Fitting an antibody to a fungal ubiquitin-like domain

Just past the end of a helix in this target, a glutamate sits in a loop, carrying a negative charge beside a stretch of otherwise uncharged surface. The target is a ubiquitin-like domain-containing protein from the fungal order Helotiales, and the sequence shown may be a single domain of it. All the complexes described here are modeled, and the binding outcomes are predictions drawn from them, with nothing measured.

Target sequence: MSDNGSPDRSSPPVKDKPETLSIKVKDQNNQEMTFKIKYTTKLEKVMAAYCKAQEIDIGTRRFLFEGHRIQKDDTPQSLEMEDDDMIDVFVEQQGGTQ

Starting antibody Fv: VH: QVQLVQSGAEVKKPGSSVKVSCKASGGTFSDDALSWVRQAPGQGLEWMGWILVDDGIANYAQKFQGRVIITADESSNTAYMELNSLKSEDTAVYYCAKTSLKGPGKEEDENIGAADIWGQGTMVTVSS VL: DIVLTQTPLSLPVSLGDQASISCRSSQSLLSLNGNTNLHWYLQKPGQSPKLLIYKVSNRFSGVPDRFSGSGSGTDFTLKISRVEAEDLGVYFCSQDNFLLPTTFGAGTKLELK

This is the structural model for those sequences.
């Protein structure tokens, strides 16, 4: 009854479904990094891990899923992400000294 | 001052799984990545993947995706590497290694980005 | 994947000699932020690898100043100004960038003549 045709995006605690997924982060040079995370993991953690690896300040980059900027509390579950979904990374256009 | 202590040697049959532990002592994994690297007898080093222990976020080498699971238990300062569907070519010494990373709000210019502390290694032998 | 080619694969020396080990990358290791994530490790017989030099030329804590690293782009060199007995073993170069798969050179065995 609880698995009665419901979309996968709405059933994270079901024991028949994987608890984790692979998320890819791709930069403007088509270089990809793959992260294995839980559906409940805040994507801010993925963005922070990426920036640590790149030795950059997270504020200098913006992260998009399907063209939309990822927000602080977004998770794979809240964005209805699936295995092998892609996050795109772009340089944040900051003005000069302000 | 941090030391990484790994679980003991194992002998496994083909098709089985192995789970190697790596425990930090004298400190914590805070803000660090923990990598798993293996070395077959007489061979070089092969990277398998890493985990950010605080966050539980893992990344795997393409060769091992689907066969390796890297996890961490922050409360016990222990990370784990499980390798499934073992074959004879998986016979190797398995190392865990800590990579010091620059985090937000840390000292500004120093990011080692390399594996600066290594465990003692765990020999896994896969034989019939 | 980035291939790292080390030469020589074996380097016989006498104690007190100067030693030089080359690592060549299949593509430039210069990142967009100006860093070059090329590192050197020493593995002594029966031991785990140990970090010597990170980001081309930075000596890791506790590494004697007889070790020096240099290079840029695709060509890198590790030098030991006066080889001591504790320096014997296998030297690996690596590129340890989180974004790209980590790769290692095949190793250079520094051994007594």

Heavy and light chain residues carry the prefixes H: and L:, and residues without a prefix belong to the target. Numbering runs sequentially along each chain. At the start, the light chain meets that glutamate, Glu55, while the heavy chain's CDR-H2 lies across a strand and the neighboring helix. Each mutant is built on and compared with the reference, the best design so far.

We begin with L:Asn33→Leu in CDR-L1, where the asparagine hydrogen bonds to the backbone of Gln54 at the end of the helix. Predicted affinity declines, and the starting design remains the reference. The mutant has no reliable pose to inspect, but leucine's side chain cannot hydrogen bond, so it plausibly leaves that backbone group without a partner.

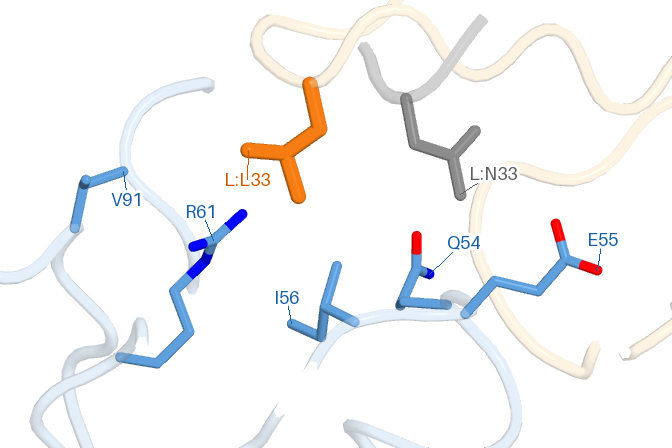
L:Asn33→Leu near Gln54, Glu55 and Ile56, with the old side chain gray, the new one orange and target residues blue. These views use one predicted model apiece and draw its polar contacts as dashes; the text counts only contacts that most of the models share.

Next is H:Ala58→Leu + L:Ser31→Gln. The alanine, in CDR-H2, makes a backbone-to-backbone hydrogen bond with Lys36 on the strand, and the CDR-L1 serine has no lasting contact. The model expects binding to rise, and both mutations enter the reference. H:Leu58 keeps the backbone bond and also rests against Lys36, whose long hydrocarbon stem suits a nonpolar neighbor. L:Gln31 just grazes the target's Gln31. Elsewhere, H:Pro104 meets Asp57 and L:Leu32 meets Asn29, while H:Asn59 loses its bond to the Thr34 backbone. The gain cannot be assigned to either mutation alone.

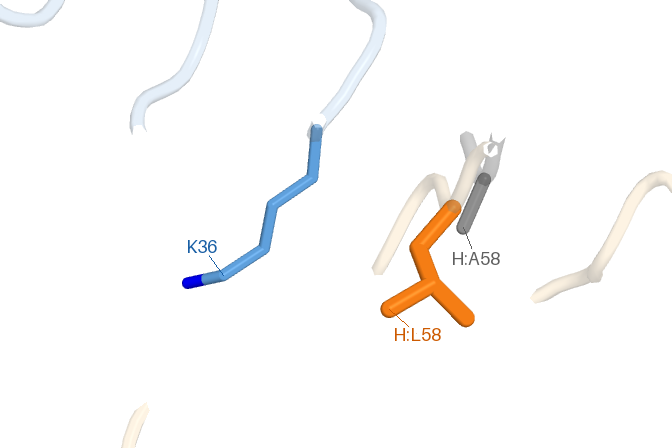
H:Ala58→Leu beside Lys36.

L:Leu99→Gly removes a CDR-L3 side chain that nestles against Met33, Tyr50 and Gln54, between strand and helix. This variant is predicted to bind less strongly than the reference and is dropped. Glycine only brushes Met33 and Thr34, so lost nonpolar packing probably costs something in this setting.

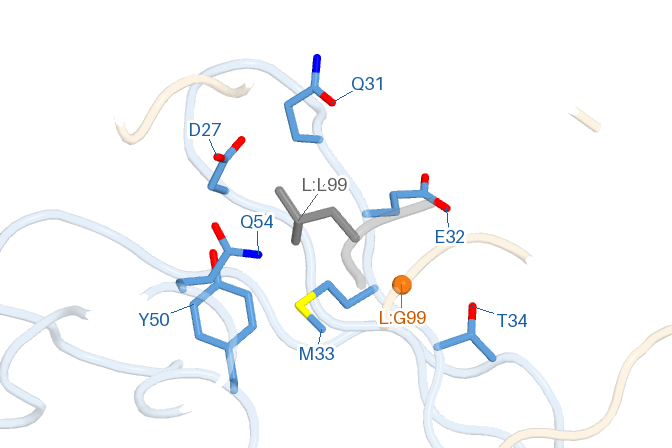
L:Leu99→Gly among Met33, Thr34, Tyr50 and Gln54.

In H:Asp55→Ser + H:Gly113→Asn, the CDR-H2 aspartate began in a salt bridge with Lys45 but now hardly reaches it, and the CDR-H3 glycine has no regular partner. Modeled binding is better than that of the reference, so both are kept. Serine is just as peripheral to Lys45, and H:Asn113 lightly touches Ala53 and Glu55. An amide could suit that polar spot, but these faint contacts do not reveal which mutation helps.

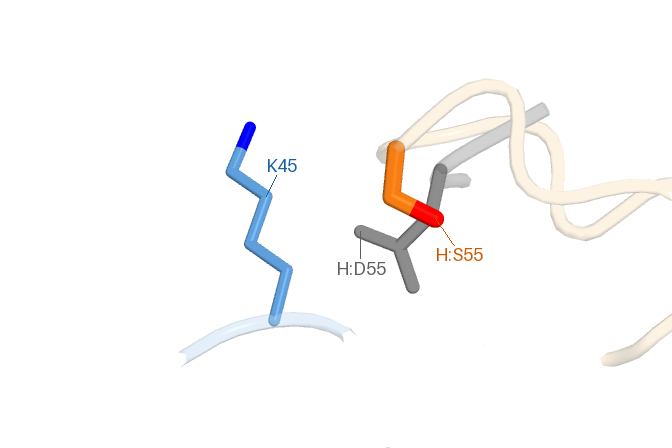
H:Asp55→Ser beside Lys45.

H:Leu58→Ser + H:Asn113→Thr revisits the leucine lying against Lys36 and the asparagine near Ala53 and Glu55. Computed affinity falls below the reference, and neither is retained. Serine preserves the backbone bond to Lys36 but gives up the side-chain packing, while threonine skims Glu55 alone. Either loss could contribute.

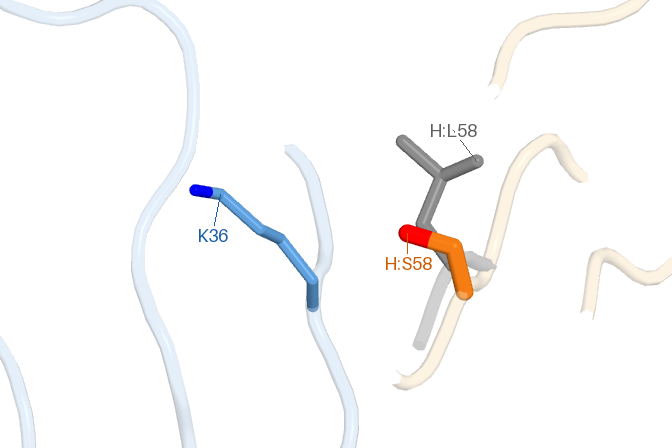
H:Leu58→Ser beside Lys36.

H:Leu58→Ile alters that same contact with Lys36 on its own. The model expects binding to fall, so leucine stays. Again the backbone bond survives and the packing disappears. Isoleucine is just as nonpolar but branches closer to the backbone, which suggests that leucine's shape is what lets it lie along the lysine.

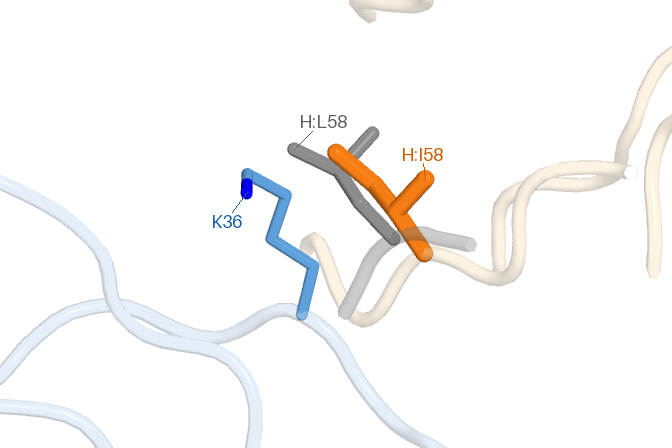
H:Leu58→Ile beside Lys36.

L:Asn97→Leu changes a CDR-L3 residue in glancing contact with Met33 and Gln54. The variant is predicted to bind the target more weakly and is set aside. Leucine makes only a faint contact with Gln31. So little changes at the interface that the contacts leave the decline unexplained.

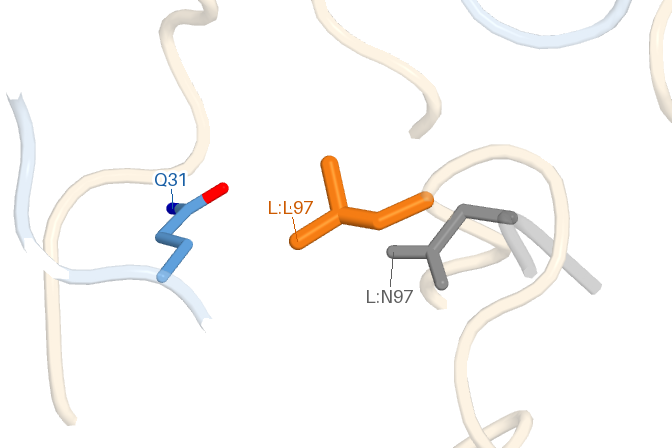
L:Asn97→Leu near the target's Gln31.

L:Asn37→Tyr puts a larger residue at a CDR-L1 position with no consistent target contact. Predicted binding improves, and this mutant becomes the reference. The tyrosine both hydrogen bonds to Glu55 and leans against it, and L:Gln31 gains a hydrogen bond to the target's Gln31. The ring probably spans a gap that asparagine could not, delivering a hydroxyl to the carboxylate.

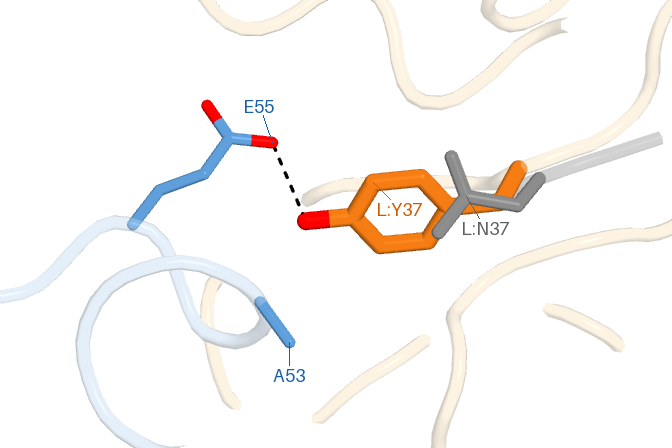
L:Asn37→Tyr with Ala53 and Glu55.

L:Lys55→Ser replaces the CDR-L2 lysine that forms a salt bridge with Glu55. The affinity prediction is a decline, so the lysine is retained. Serine makes no sustained contact, and the bond between the two Gln31 residues goes, although L:Phe98 picks up Met33. A short, neutral side chain likely lacks both the reach and the charge to serve Glu55 from here.

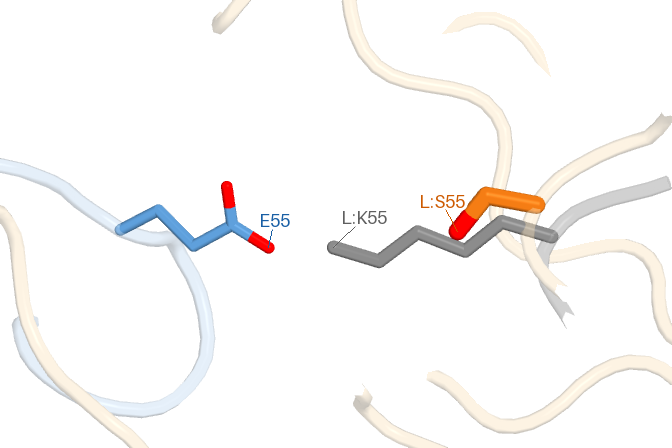
L:Lys55→Ser near Glu55.

H:Leu52→Gly + L:Phe98→Asn changes two residues resting on the helix, the CDR-H2 leucine on Ala49 and the CDR-L3 phenylalanine on Ala53. The model expects binding to fall steeply, and the reference stands. No trustworthy pose emerges. Stripping nonpolar cover from both alanines is a reasonable explanation, though the share of each mutation is unknown.

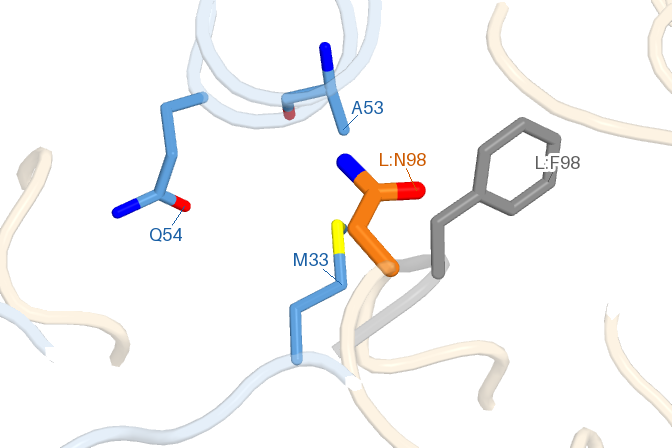
L:Phe98→Asn laid onto the earlier design's pose, with Met33, Ala53 and Gln54.

L:Leu99→Gly comes up again, now in a reference carrying H:Ser55, H:Asn113 and L:Tyr37. The leucine still contacts Met33, Tyr50 and Gln54. This time the variant is predicted to bind about as strongly as the reference, and it is not adopted. Glycine scarcely touches Met33, and the bond between the Gln31 residues is lost. Added contacts around Glu55 may cushion the missing packing, a reminder that a mutation's effect can depend on its background.

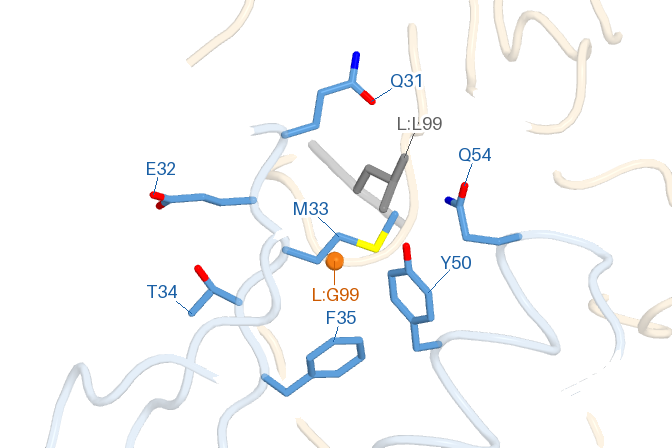
L:Leu99→Gly with Met33, Phe35, Tyr50 and Gln54.

L:Tyr37→Lys swaps the tyrosine that bonds to and lies against Glu55 for a positive charge. Modeled binding is worse than that of the reference, which keeps its tyrosine. Lysine does form a salt bridge with Glu55 and a hydrogen bond to the Ala53 backbone. However, H:Asn111 stops packing on Glu55, H:Asn113 loses its own bond to the Ala53 backbone, and the Gln31 pair separates. The new charge seems to come at its neighbors' expense.

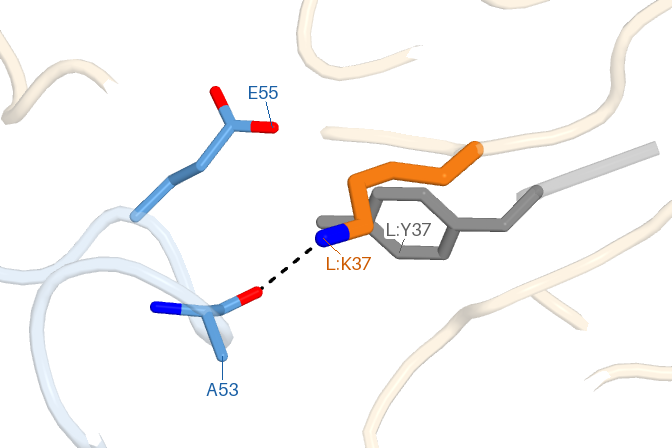
L:Tyr37→Lys with Ala53 and Glu55.

L:Phe98→Ile trades the aromatic ring on Ala53 for a smaller aliphatic group. Predicted affinity improves, and isoleucine is carried forward. It makes only light contact with Ala53, but the adjacent L:Leu99 now reaches Phe35, while L:Tyr37 loses its packing on Glu55. Less bulk may let CDR-L3 settle more closely against the strand while staying nonpolar.

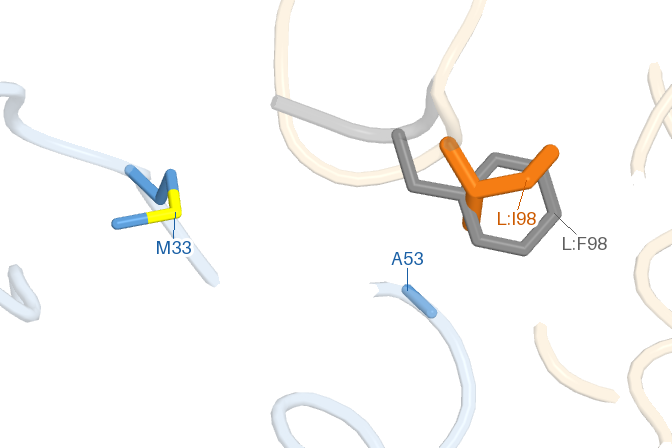
L:Phe98→Ile with Met33 and Ala53.

L:Leu99→Lys alters a leucine now surrounded by Met33, Phe35, Tyr50, Ala53 and Gln54. The model expects a large drop in binding, and the mutant is discarded. It yields no dependable pose. Since glycine was tolerated in one background, lost packing is probably only part of the story, and forcing a charge into this largely nonpolar pocket may be the greater cost.

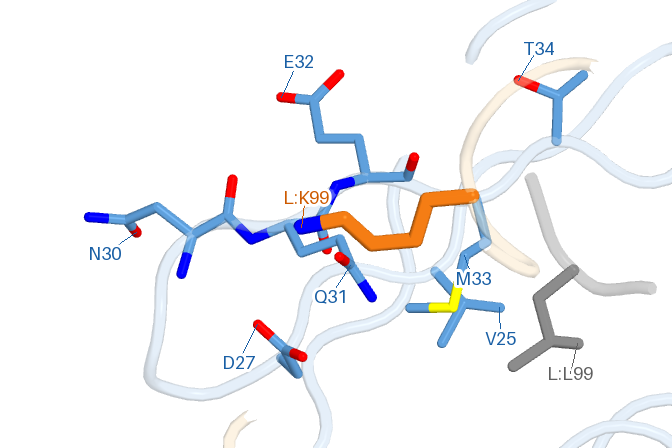
L:Leu99→Lys laid onto the earlier design's pose, near Asp27, Gln31, Met33 and Thr34.

L:Tyr37→Lys returns with L:Ile98 in place, where the tyrosine hydrogen bonds to both Glu55 and the Ala53 backbone. The variant is again predicted to bind less strongly, and tyrosine stays. Lysine makes the same salt bridge and backbone bond as before. H:Leu52 gains contact with Ala49, and L:Leu100 loses contact with Gln31. With L:Lys55 already pairing with Glu55, another flexible cation may offer less than a rigid, neutral donor.

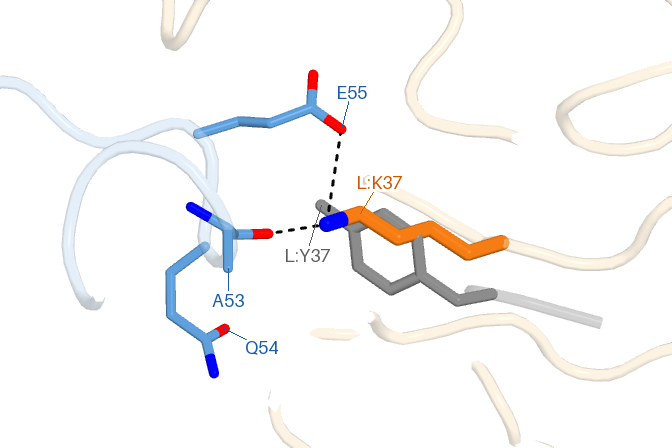
L:Tyr37→Lys with Ala53, Gln54 and Glu55.

H:Ser55→Tyr enlarges the residue at the fringe of Lys45. Computed binding is worse than that of the reference, so serine remains. The tyrosine does pack against Lys45, but H:Ile57 loses its own contact with that lysine. The ring appears to displace an existing interaction, leaving no net benefit from its bulk.

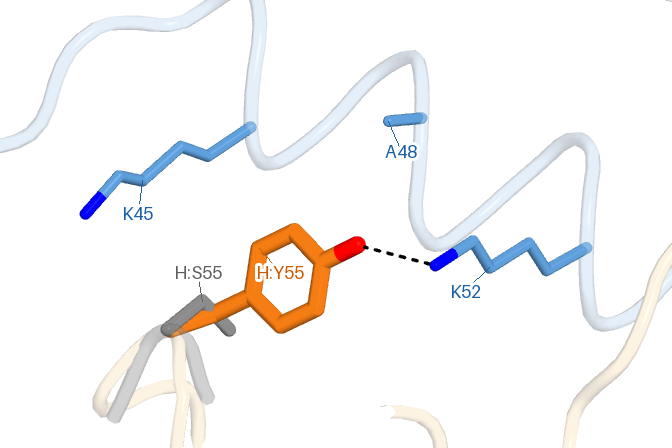
H:Ser55→Tyr with Lys45, Ala48 and Lys52.

H:Glu107→Pro + H:Asn111→Pro changes two CDR-H3 residues. The glutamate has no stable target contact, while the asparagine hydrogen bonds to Glu55 and sits against it. Predicted affinity is essentially unchanged, and the reference is kept. H:Pro107 also stays clear of the target. H:Pro111 keeps the packing without the hydrogen bond, and L:Tyr37 packs against Glu55 once more. Glu55's other partners may make this particular bond dispensable.

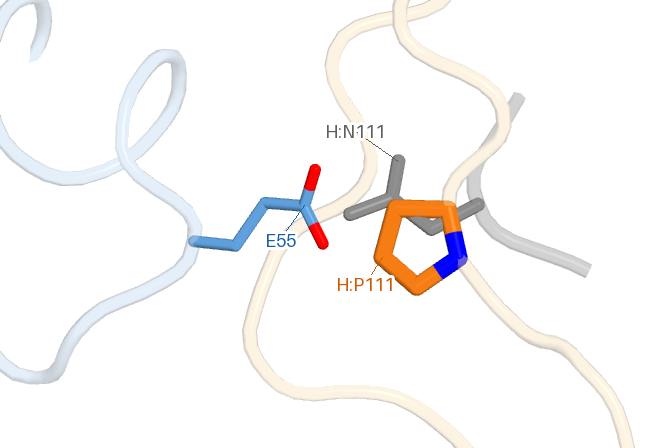
H:Asn111→Pro beside Glu55.

The best design overall therefore carries H:Asp55→Ser + H:Ala58→Leu + H:Gly113→Asn + L:Ser31→Gln + L:Asn37→Tyr + L:Phe98→Ile. It is predicted to bind far better than the starting antibody, with moderate confidence in the modeled interface.

Final sequence: VH: QVQLVQSGAEVKKPGSSVKVSCKASGGTFSDDALSWVRQAPGQGLEWMGWILVDSGILNYAQKFQGRVIITADESSNTAYMELNSLKSEDTAVYYCAKTSLKGPGKEEDENINAADIWGQGTMVTVSS VL: DIVLTQTPLSLPVSLGDQASISCRSSQSLLQLNGNTYLHWYLQKPGQSPKLLIYKVSNRFSGVPDRFSGSGSGTDFTLKISRVEAEDLGVYFCSQDNILLPTTFGAGTKLELK

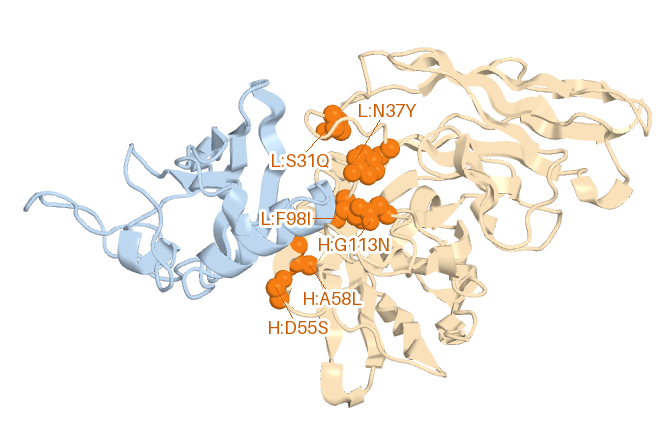
The whole final complex, with the target pale blue, the binder pale orange and side chains that differ from the start as orange spheres.

At Glu55, the predictions favor a salt bridge from L:Lys55 surrounded by neutral hydrogen bond donors: L:Asn35, L:Tyr37, H:Asn113 and the seemingly replaceable H:Asn111. The backbone at the helix end also wants polar partners, with L:Asn33 bonding to Gln54 and both L:Tyr37 and H:Asn113 to Ala53. Avoid leucine in place of L:Asn33, serine in place of L:Lys55, or lysine in place of L:Tyr37.

Between strand and helix, the predictions favor nonpolar side chains of the right size. L:Leu99 fills the pocket around Met33, Phe35 and Tyr50, where lysine fares far worse, and isoleucine is preferred to phenylalanine next door. H:Trp50 and H:Ile57 cover Phe35, with H:Ile57 extending to Ile37, Lys45 and Val46. Along the strand, Lys36 takes a backbone hydrogen bond and side-chain packing from H:Leu58, a fit that isoleucine does not reproduce. Beside Lys45, a small serine is favored over tyrosine. Throughout, a new contact is worth having only after weighing what it costs the residues around it.